# Editing a nanobody against a DUF3793 domain-containing protein

The target is a DUF3793 domain-containing protein: MSEEMLVCHCSPTLAGLKTGSLFSCPYSSQKMIIKEIREFNQKLTQKGIRIIPVRISDKRMLVYVYRPEKLKEDFSDEKTQIILKCKGYDCTNLSQCICRLIQKLQSDPDFPHEIGLFLGYPAEDVKGFIENKAACSKCSGCWKVYGDEQAARILFKKYKKCTEIYCRRWKSGVAVEQLTITI

The starting nanobody, numbered sequentially along its chain: QVQLVETGGGLVQAGGSLRLSCVASGGLSDEVRMGWFRQAPGKERDFVAGILLNYGNTYYQDSVKGRFTISRDNAKNTVYLQMNSLKPEDTAVYYCKASQMHLGPDFRIEDVWGRGTLVTVSS

Computed backbone of the complex, before any changes:
């Protein structure tokens, strides 16, 4: 796992714009990638970032990069708590929520759609997608916005622009620690 | 957009075998779960078997374990369901489903269903 992968996949989270990011990371040695993750955590934890593997498979790892304080704030929202409780999470225990998500990512036949709450997406949009999927099992699906569609488009565009700027700055020699916003 | 096409359905005697195929066309992400669901007449659509496409993990409903095998050919973006020791209770329309996570700044989950293929198991 490299600085480039963090910058290219997680810049909105590093910039403090987003609660969390997921990316898939190929590896040849599990011991080496775990060591690399530990080293990045040593550099970035004081800035409010945590990096954990959430699914380990042969040759690939799904990595979750997030801001624990921002996730805690997001999970204090009443609408978010309702969704989480319905999906079997204990909202008072952030570590238990993450462990439950890991179990679902490893063992459930479908992806847990509530994962958007761990990434910082609005509860209304996550709820709407969950409800639409359950009611429309025959429909082709993308993430559907049930709130303001134009606001969601602006948000996605902001994330893409942040990534472009961060990748350009990294390529010009700015270290990931310098790109990462504290708190 | 991803599209799914099922083939291999038909009429078969009890105790026989069929092989279903599901071909995915369009762009697939690195995080794709594909699987088979079935809907018997007058019943709800039930999970049958699934596979995490790039990882190979497989999942089965208890009633089909040991009789059905899900497999993949990633070069062809194809998932197979080998159905052995078929019973009249296996009669249903079989649907392929793909669920994928698109990772990155514009994260999304996309679910797609095929049109289905009829499997009839005569006694």
């Amino acid at each position: 796992m490299s600085e480039e992968m963090l910058v290219c996949h997680c810049s909105p989270t590093l910039a403090g714009l987003k609660t969390g990011s997921l990316f898939s990371c190929p590896y040849s040695s599990q011991k080496m990638i775990i060591k690399e993750i530990r080293e990045f955590n040593q550099k970035l934890t004081q800035k409010g970032i945590r990096i954990i593997p959430v699914r380990i498979s042969d040759k690939r790892m799904l990595v979750y990069v997030y801001r624990p304080e921002k996730l805690k704030e997001d999970f204090s929202d009443e609408k978010t708590q309702i969704i989480l409780k319905c999906k079997g999470y204990d909202c008072t225990n952030l570590s238990q929520c993450i462990c439950r998500l890991i179990q679902k990512l490893q063992s459930d036949p479908d992806f847990p759609h509530e994962i958007g709450l761990f990434l910082g997406y609005p509860a209304e949009d996550v709820k709407g997608f969950i409800e639409n999927k359950a009611a429309c099992s025959k429909c082709s699906g993308c993430w559907k916005v049930y709130g303001d569609e134009q606001a969601a488009r602006i948000l996605f565009k902001k994330y893409k622009k942040c990534t472009e700027i961060y990748c350009r700055r990294w390529k010009s020699g700015v270290a990931v620690e310098q790109l990462t916003i504290t708190i | 957009q991803v599209q799914l096409v099922e083939t291999g359905g038909g009429l078969v005697q009890a105790g026989g075998s069929l092989r279903l195929s599901c071909v995915a066309s369009g762009g697939l992400s690195d995080e794709v779960r594909m699987g088979w669901f079935r809907q018997a007449p007058g019943k709800e659509r039930d999970f049958v078997a699934g596979i995490l496409l790039n990882y190979g993990n497989t999942y089965y409903q208890d009633s089909v374990k040991g009789r059905f095998t899900i497999s993949r050919d990633n070069a062809k973006n194809t998932v197979y369901l080998q159905m052995n020791s078929l019973k009249p209770e296996d009669t249903a329309v079989y649907y392929c489903k793909a669920s994928q996570m698109h990772l990155g700044p514009d994260f999304r989950i996309e679910d797609v269903w095929g049109r289905g293929t009829l499997v009839t198991v005569s006694s």

Every structure and outcome here comes from computation, and no affinity has been measured.

## Glu31Tyr/Met101Trp

In the starting design, our first lead, CDR1's Glu31 forms a salt bridge with target Arg55, and CDR3's Met101 rests on target Phe111. With Glu31Tyr/Met101Trp, the binder's predicted hold loosens, so neither edit is kept.

Tyr31 lies against the target's Arg55, Leu62 and Phe111, while Trp101 reaches its Leu22, Leu105, Phe111, Pro112 and Ile115. The extra packing may not repay the lost salt bridge and the rearranged hydrogen bonds of binder Arg33.

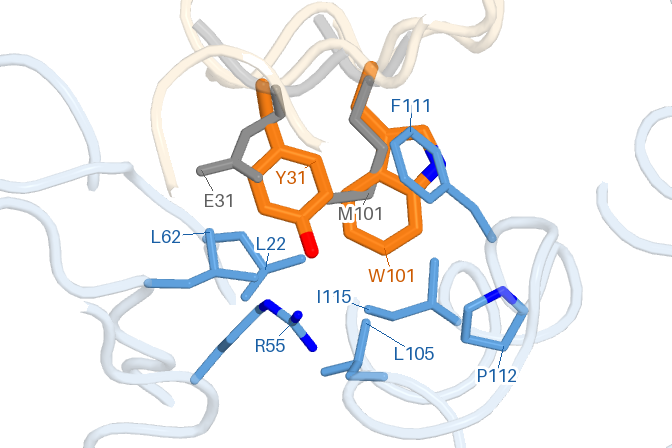
Glu31Tyr/Met101Trp near target Arg55, Leu62 and Phe111, with old side chains gray, new ones orange and target residues blue. The close-ups each come from a single predicted structure, whose polar contacts are dashed; the discussion ignores those that don't recur across predictions.

## Phe107Pro

Phe107 in CDR3 nestles against target Ile115, Leu119 and Tyr121, and its backbone hydrogen-bonds to Tyr121. Relative to the current lead, Phe107Pro weakens the predicted association and is dropped.

The binder can no longer be placed reliably, leaving no contacts to interpret. Proline removes the aromatic ring and constrains the backbone, and either could unsettle this hydrophobic contact.

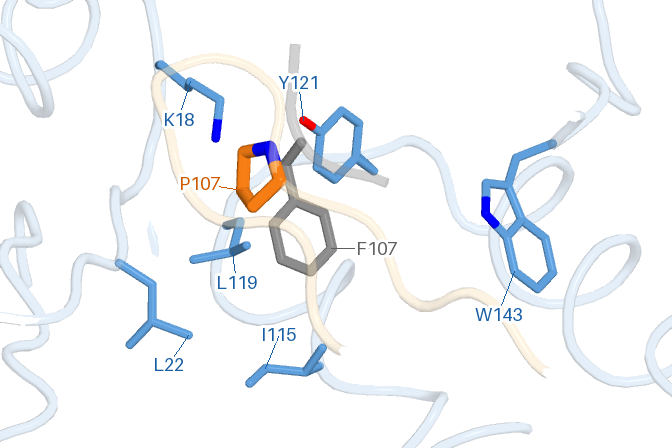
Phe107Pro with target Ile115, Leu119 and Tyr121.

## Asp106Leu

Next door in CDR3, Asp106 only grazes target Tyr121 and Phe156. Asp106Leu seems to do little to predicted binding, and the lead stands.

Leu106 settles against target Phe156, and binder Glu31 picks up target Leu62. Leucine suits an aromatic neighbor, but this contact may be too peripheral to matter.

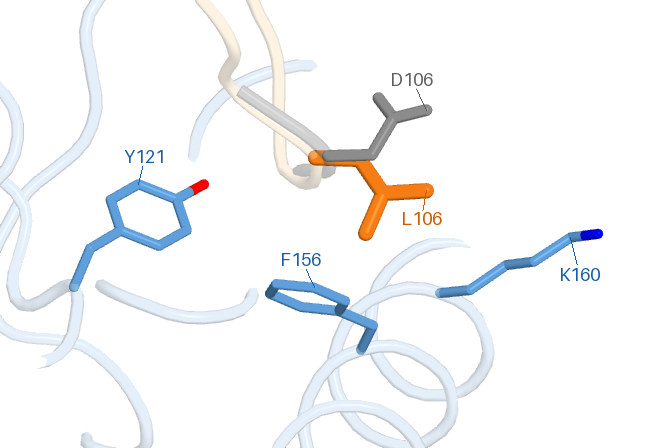
Asp106Leu with target Tyr121, Phe156 and Lys160.

## Tyr55Phe/Phe107Leu

The binder's Tyr55, in CDR2, hydrogen-bonds to target Ser24 and Arg55 and leans on target Arg55, Ser57 and Arg60. Binder Phe107 occupies the target's Ile115, Leu119 and Tyr121 patch. With both replaced, the modelled grip slackens, and the pair is discarded.

The predicted placement is too uncertain to read. Losing the tyrosine hydroxyl or the phenylalanine ring could be responsible, though both designs that replace Phe107 show this uncertainty.

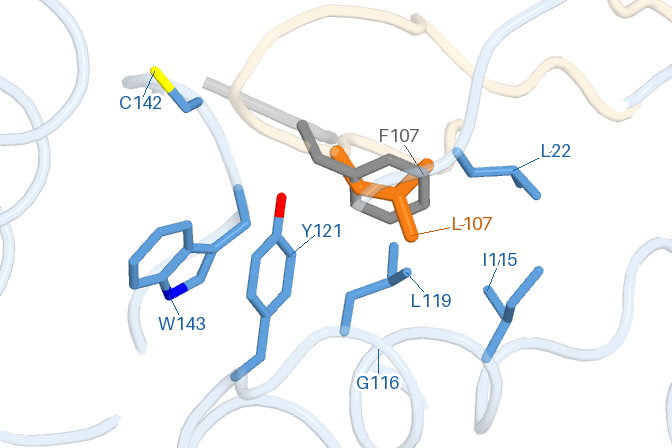
Phe107Leu with target Leu22, Ile115, Leu119 and Tyr121.

## Arg33Lys

Arg33 in CDR1 hydrogen-bonds to the backbone of target Leu105, Asp108 and Asp110 and touches Asp110 and Phe111, close to the like charge of target Arg55. Arg33Lys greatly strengthens the predicted association and becomes the current lead.

Lys33 bonds to the backbone of target Lys104, Leu105 and Asp108, and lies along Pro109, Asp110 and Phe111. Framework Phe37 also meets target Pro109. Here a target helix gives way to a loop, and lysine's compact ammonium group probably fits the exposed carbonyls better than arginine's broad tip.

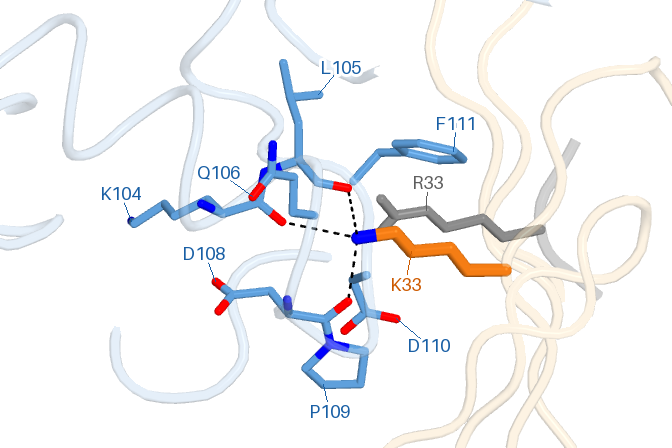
Arg33Lys with target Lys104, Leu105 and the Asp108 to Phe111 loop.

## Ser99Ala

Ser99 in CDR3 touches target Asp110 and hydrogen-bonds to the backbone of target Phe111. In the prediction, Ser99Ala seems to hurt badly, so the lead keeps its serine.

Ala99 contacts target Phe111 but has no hydroxyl to offer, and binder Lys33 loses its bond to target Lys104. In this setting, the serine may help position the binder against the loop.

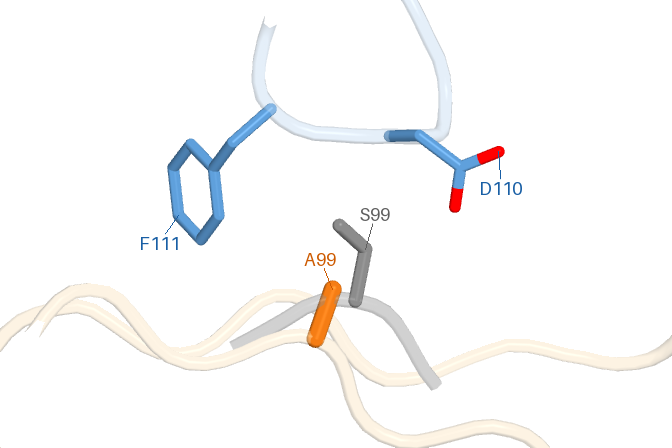
Ser99Ala with target Asp110 and Phe111.

## Ser99Tyr

The same serine, beside target Asp110 and bonded to Phe111's backbone, now becomes a large aromatic residue. With Ser99Tyr, the computed hold loosens sharply, and the edit is set aside.

Tyr99 spreads over target Asp110, Phe111 and His113 without restoring the hydrogen bond. Binder Lys33 loses its bonds to target Lys104 and Leu105, suggesting that the ring disturbs the neighboring fit.

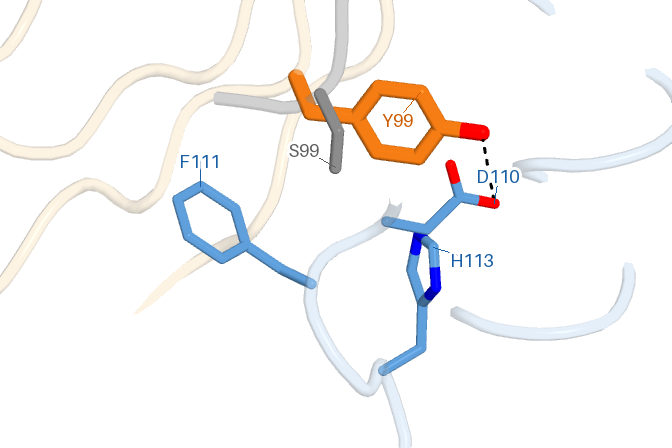
Ser99Tyr with target Asp110, Phe111 and His113.

## Asn54Glu

Asn54 in CDR2 has no lasting contact with the target. Compared with the current lead, Asn54Glu weakens the predicted association and is not retained.

Glu54 finds no partner either. Binder Lys33 and Phe37 slip from target Pro109, and binder Glu31 from target Phe111, but the contacts do not explain why.

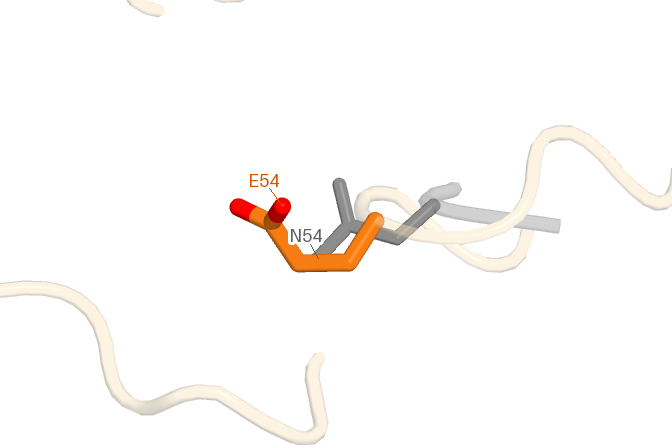
Asn54Glu, with no target residue close enough to be drawn.

## Leu52Asp/Ser99Ala

Leu52 in CDR2 lies against target Arg55, while binder Ser99 touches target Asp110 and bonds to the Phe111 backbone. Leu52Asp/Ser99Ala seems to help predicted binding, and both edits enter the lead.

Asp52 forms a salt bridge with target Arg55, Ala99 touches target Phe111, and binder Tyr55 gains a bond to the backbone of target Leu62. Since Ser99Ala alone fared much worse on the same lead, the credit points to Asp52. Its charge probably suits the arginine better than leucine's hydrocarbon does.

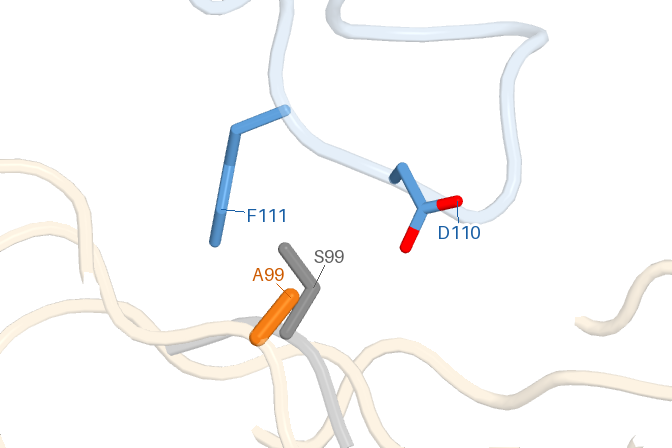
Ser99Ala with target Asp110 and Phe111.

## Lys33Ile/Met101Leu

Binder Lys33 now bonds to the backbone of target Leu105 and Asp108 and runs along Pro109 to Phe111, near target Arg55. Binder Met101 touches target Phe111 and Ile115. With Lys33Ile/Met101Leu, the expected hold becomes far looser, and the lead is unchanged.

Ile33 keeps the loop packing and removes the like charge near target Arg55, but its side chain cannot hydrogen-bond. Leu101 retains only target Phe111. Either loss could contribute.

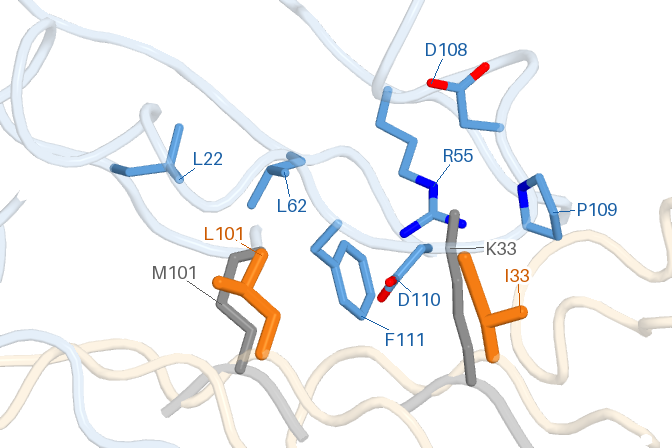
Lys33Ile/Met101Leu with target Leu22, Arg55 and Asp108 to Phe111.

## Lys33Ile/Pro105Glu

This design pairs a change at binder Lys33, bonded to the target's Leu105 and Asp108 backbone, with one at CDR3's Pro105, which touches target Lys160. Against the current lead, Lys33Ile/Pro105Glu weakens the modelled association, and neither edit stays.

Glu105 remains beside target Lys160 and adds a hydrogen bond to target Thr163, while binder Glu31 pairs with target Arg60. These gains may only partly offset the backbone bonds that Ile33 cannot make.

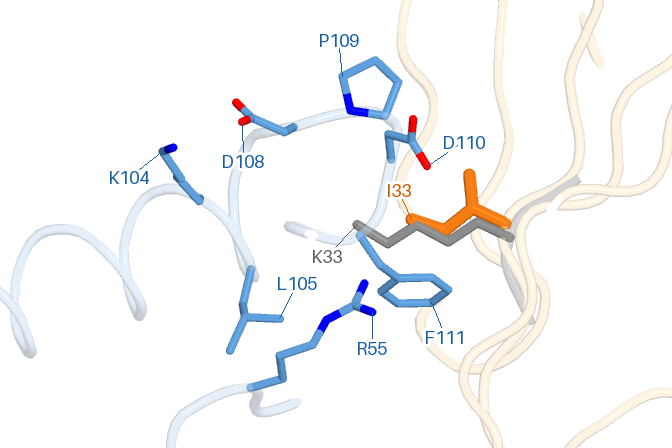
Lys33Ile with target Lys104, Leu105 and Asp108 to Phe111.

## Asn57Asp/Asp106Asn

Asn57 in CDR2 just brushes target Gln106, and the binder's Asp106 rests on target Phe156. Asn57Asp/Asp106Asn seems to improve predicted binding and becomes the current lead.

Asp57 joins Asp52 in pairing with target Arg55, while Asn106 stays on target Phe156. Binder Asp30, Glu31 and Asn54 also engage target Arg60. Better charge matching along these arginine-bearing strands is a plausible cause, although neither edit is tested alone.

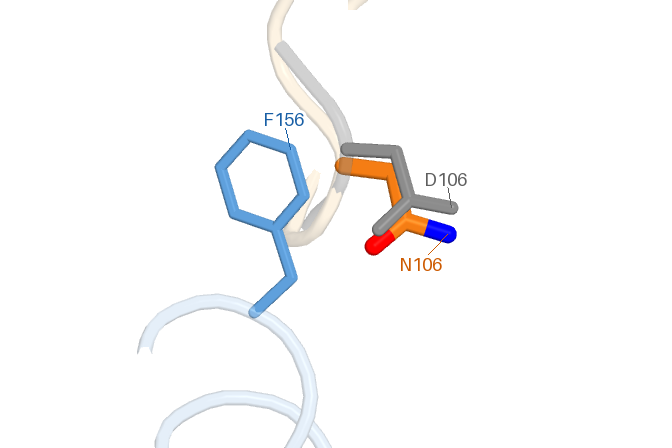
Asp106Asn with target Phe156.

## Lys33Ile/Asp52Arg

Binder Lys33 supplies the bonds to the target's Leu105 and Asp108 backbone, and binder Asp52 forms a salt bridge with target Arg55. With Lys33Ile/Asp52Arg, the predicted grip weakens dramatically, so both edits are rejected.

Arg52 takes over the backbone bonds that Ile33 gives up, but sets a positive charge against target Arg55. Binder Glu31 switches to that arginine, and both it and Asp30 lose their links to target Arg60. Repulsion and this reshuffling probably outweigh the recovered bonds.

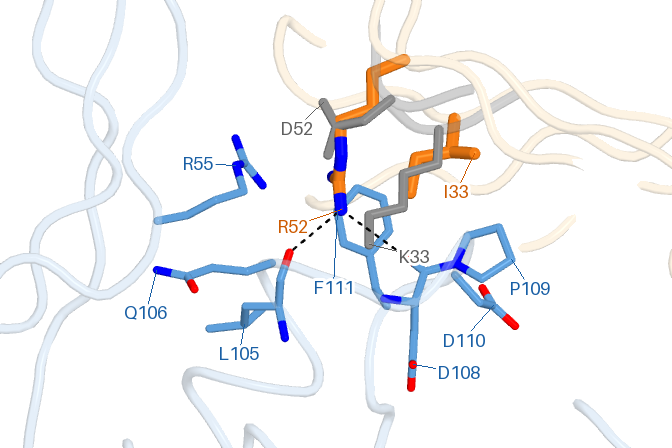
Lys33Ile/Asp52Arg with target Arg55, Leu105 and Asp108 to Phe111.

## Pro105Gly

Binder Pro105 now only skims target Tyr121, Phe156, Tyr159 and Lys160. Relative to the current lead, Pro105Gly leaves the computed association about the same, and proline stays.

Gly105 makes no persistent contact. Binder Asn106 leaves target Phe156, while binder Met101 gains target Ile115. This stretch of CDR3 appears to contribute little.

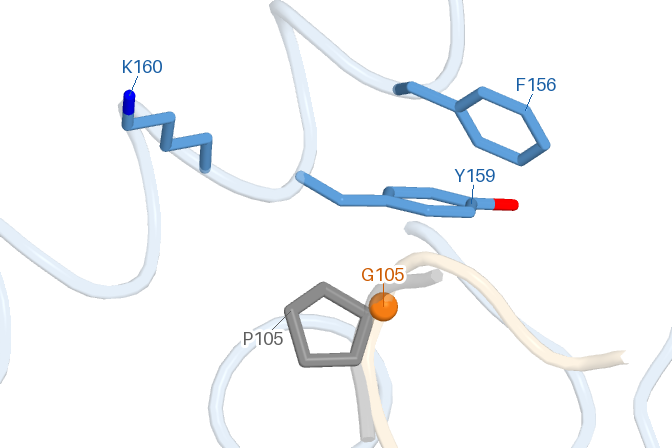
Pro105Gly with target Phe156, Tyr159 and Lys160.

## Lys33Ile/Ala99Ser

Binder Lys33 bonds to the backbone of target Leu105 and Asp108, while binder Ala99 touches target Phe111. Lys33Ile/Ala99Ser seems to hurt predicted binding severely and is not adopted.

Ser99 hydrogen-bonds to target Asp110 and still touches Phe111, while Ile33 again offers only packing. Every design containing Ile33 fares worse, making the missing lysine the likelier cause, though that edit never appears alone.

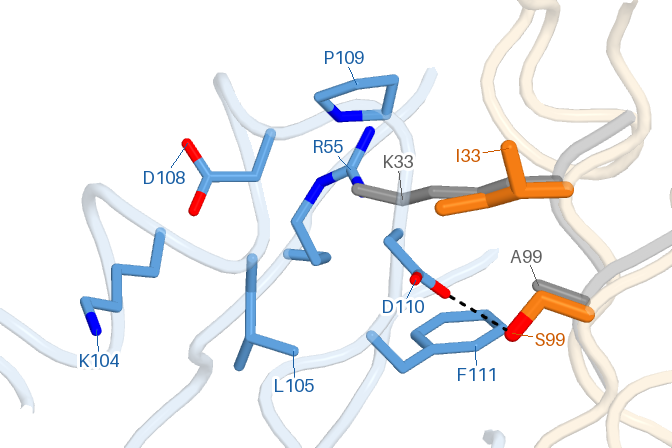
Lys33Ile/Ala99Ser with target Arg55, Leu105, Asp110 and Phe111.

## The resulting nanobody

The best design overall carries Arg33Lys/Leu52Asp/Asn57Asp/Ser99Ala/Asp106Asn. It is predicted to bind far better than the starting nanobody, with a confidently modelled interface.

Its sequence: QVQLVETGGGLVQAGGSLRLSCVASGGLSDEVKMGWFRQAPGKERDFVAGIDLNYGDTYYQDSVKGRFTISRDNAKNTVYLQMNSLKPEDTAVYYCKAAQMHLGPNFRIEDVWGRGTLVTVSS

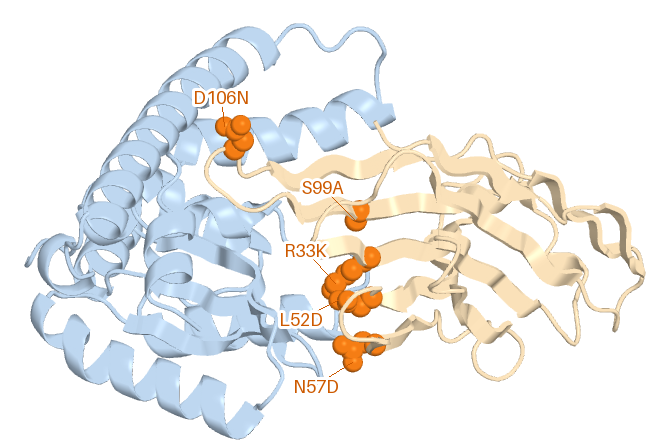
The whole final complex, with the target pale blue, the binder pale orange and side chains that differ from the start as orange spheres.

## What this target wants from a binder

The predictions favor lysine at binder position 33, hydrogen-bonding to the backbone of target Leu105 and Asp108 while lying along the Pro109 to Phe111 loop. Binder Phe47, Tyr59 and Met101 also contact that loop, and Lys97 pairs with its Asp110. Position 99 seems to need a small residue: serine is preferred in the direct comparison, and alanine appears in improved designs only alongside Asp52.

Around target Arg55 and Arg60, the predictions favor well-placed acidic partners. Binder Asp52 has the clearest support, with Asp57 and Glu31 completing the salt bridges and Tyr55 lying alongside. In CDR3, they favor keeping Phe107 against target Ile115, Leu119 and Tyr121. Binder Leu103 covers target Leu22 to Ser24 but is untested, while positions 105 and 106 look more forgiving.

The models argue against isoleucine at binder position 33, a positive charge at 52, bulk at 99 and proline at 107. They also give no reward for glutamate at 54, where it has no partner, or for the paired aromatics at 31 and 101, despite their broader contact.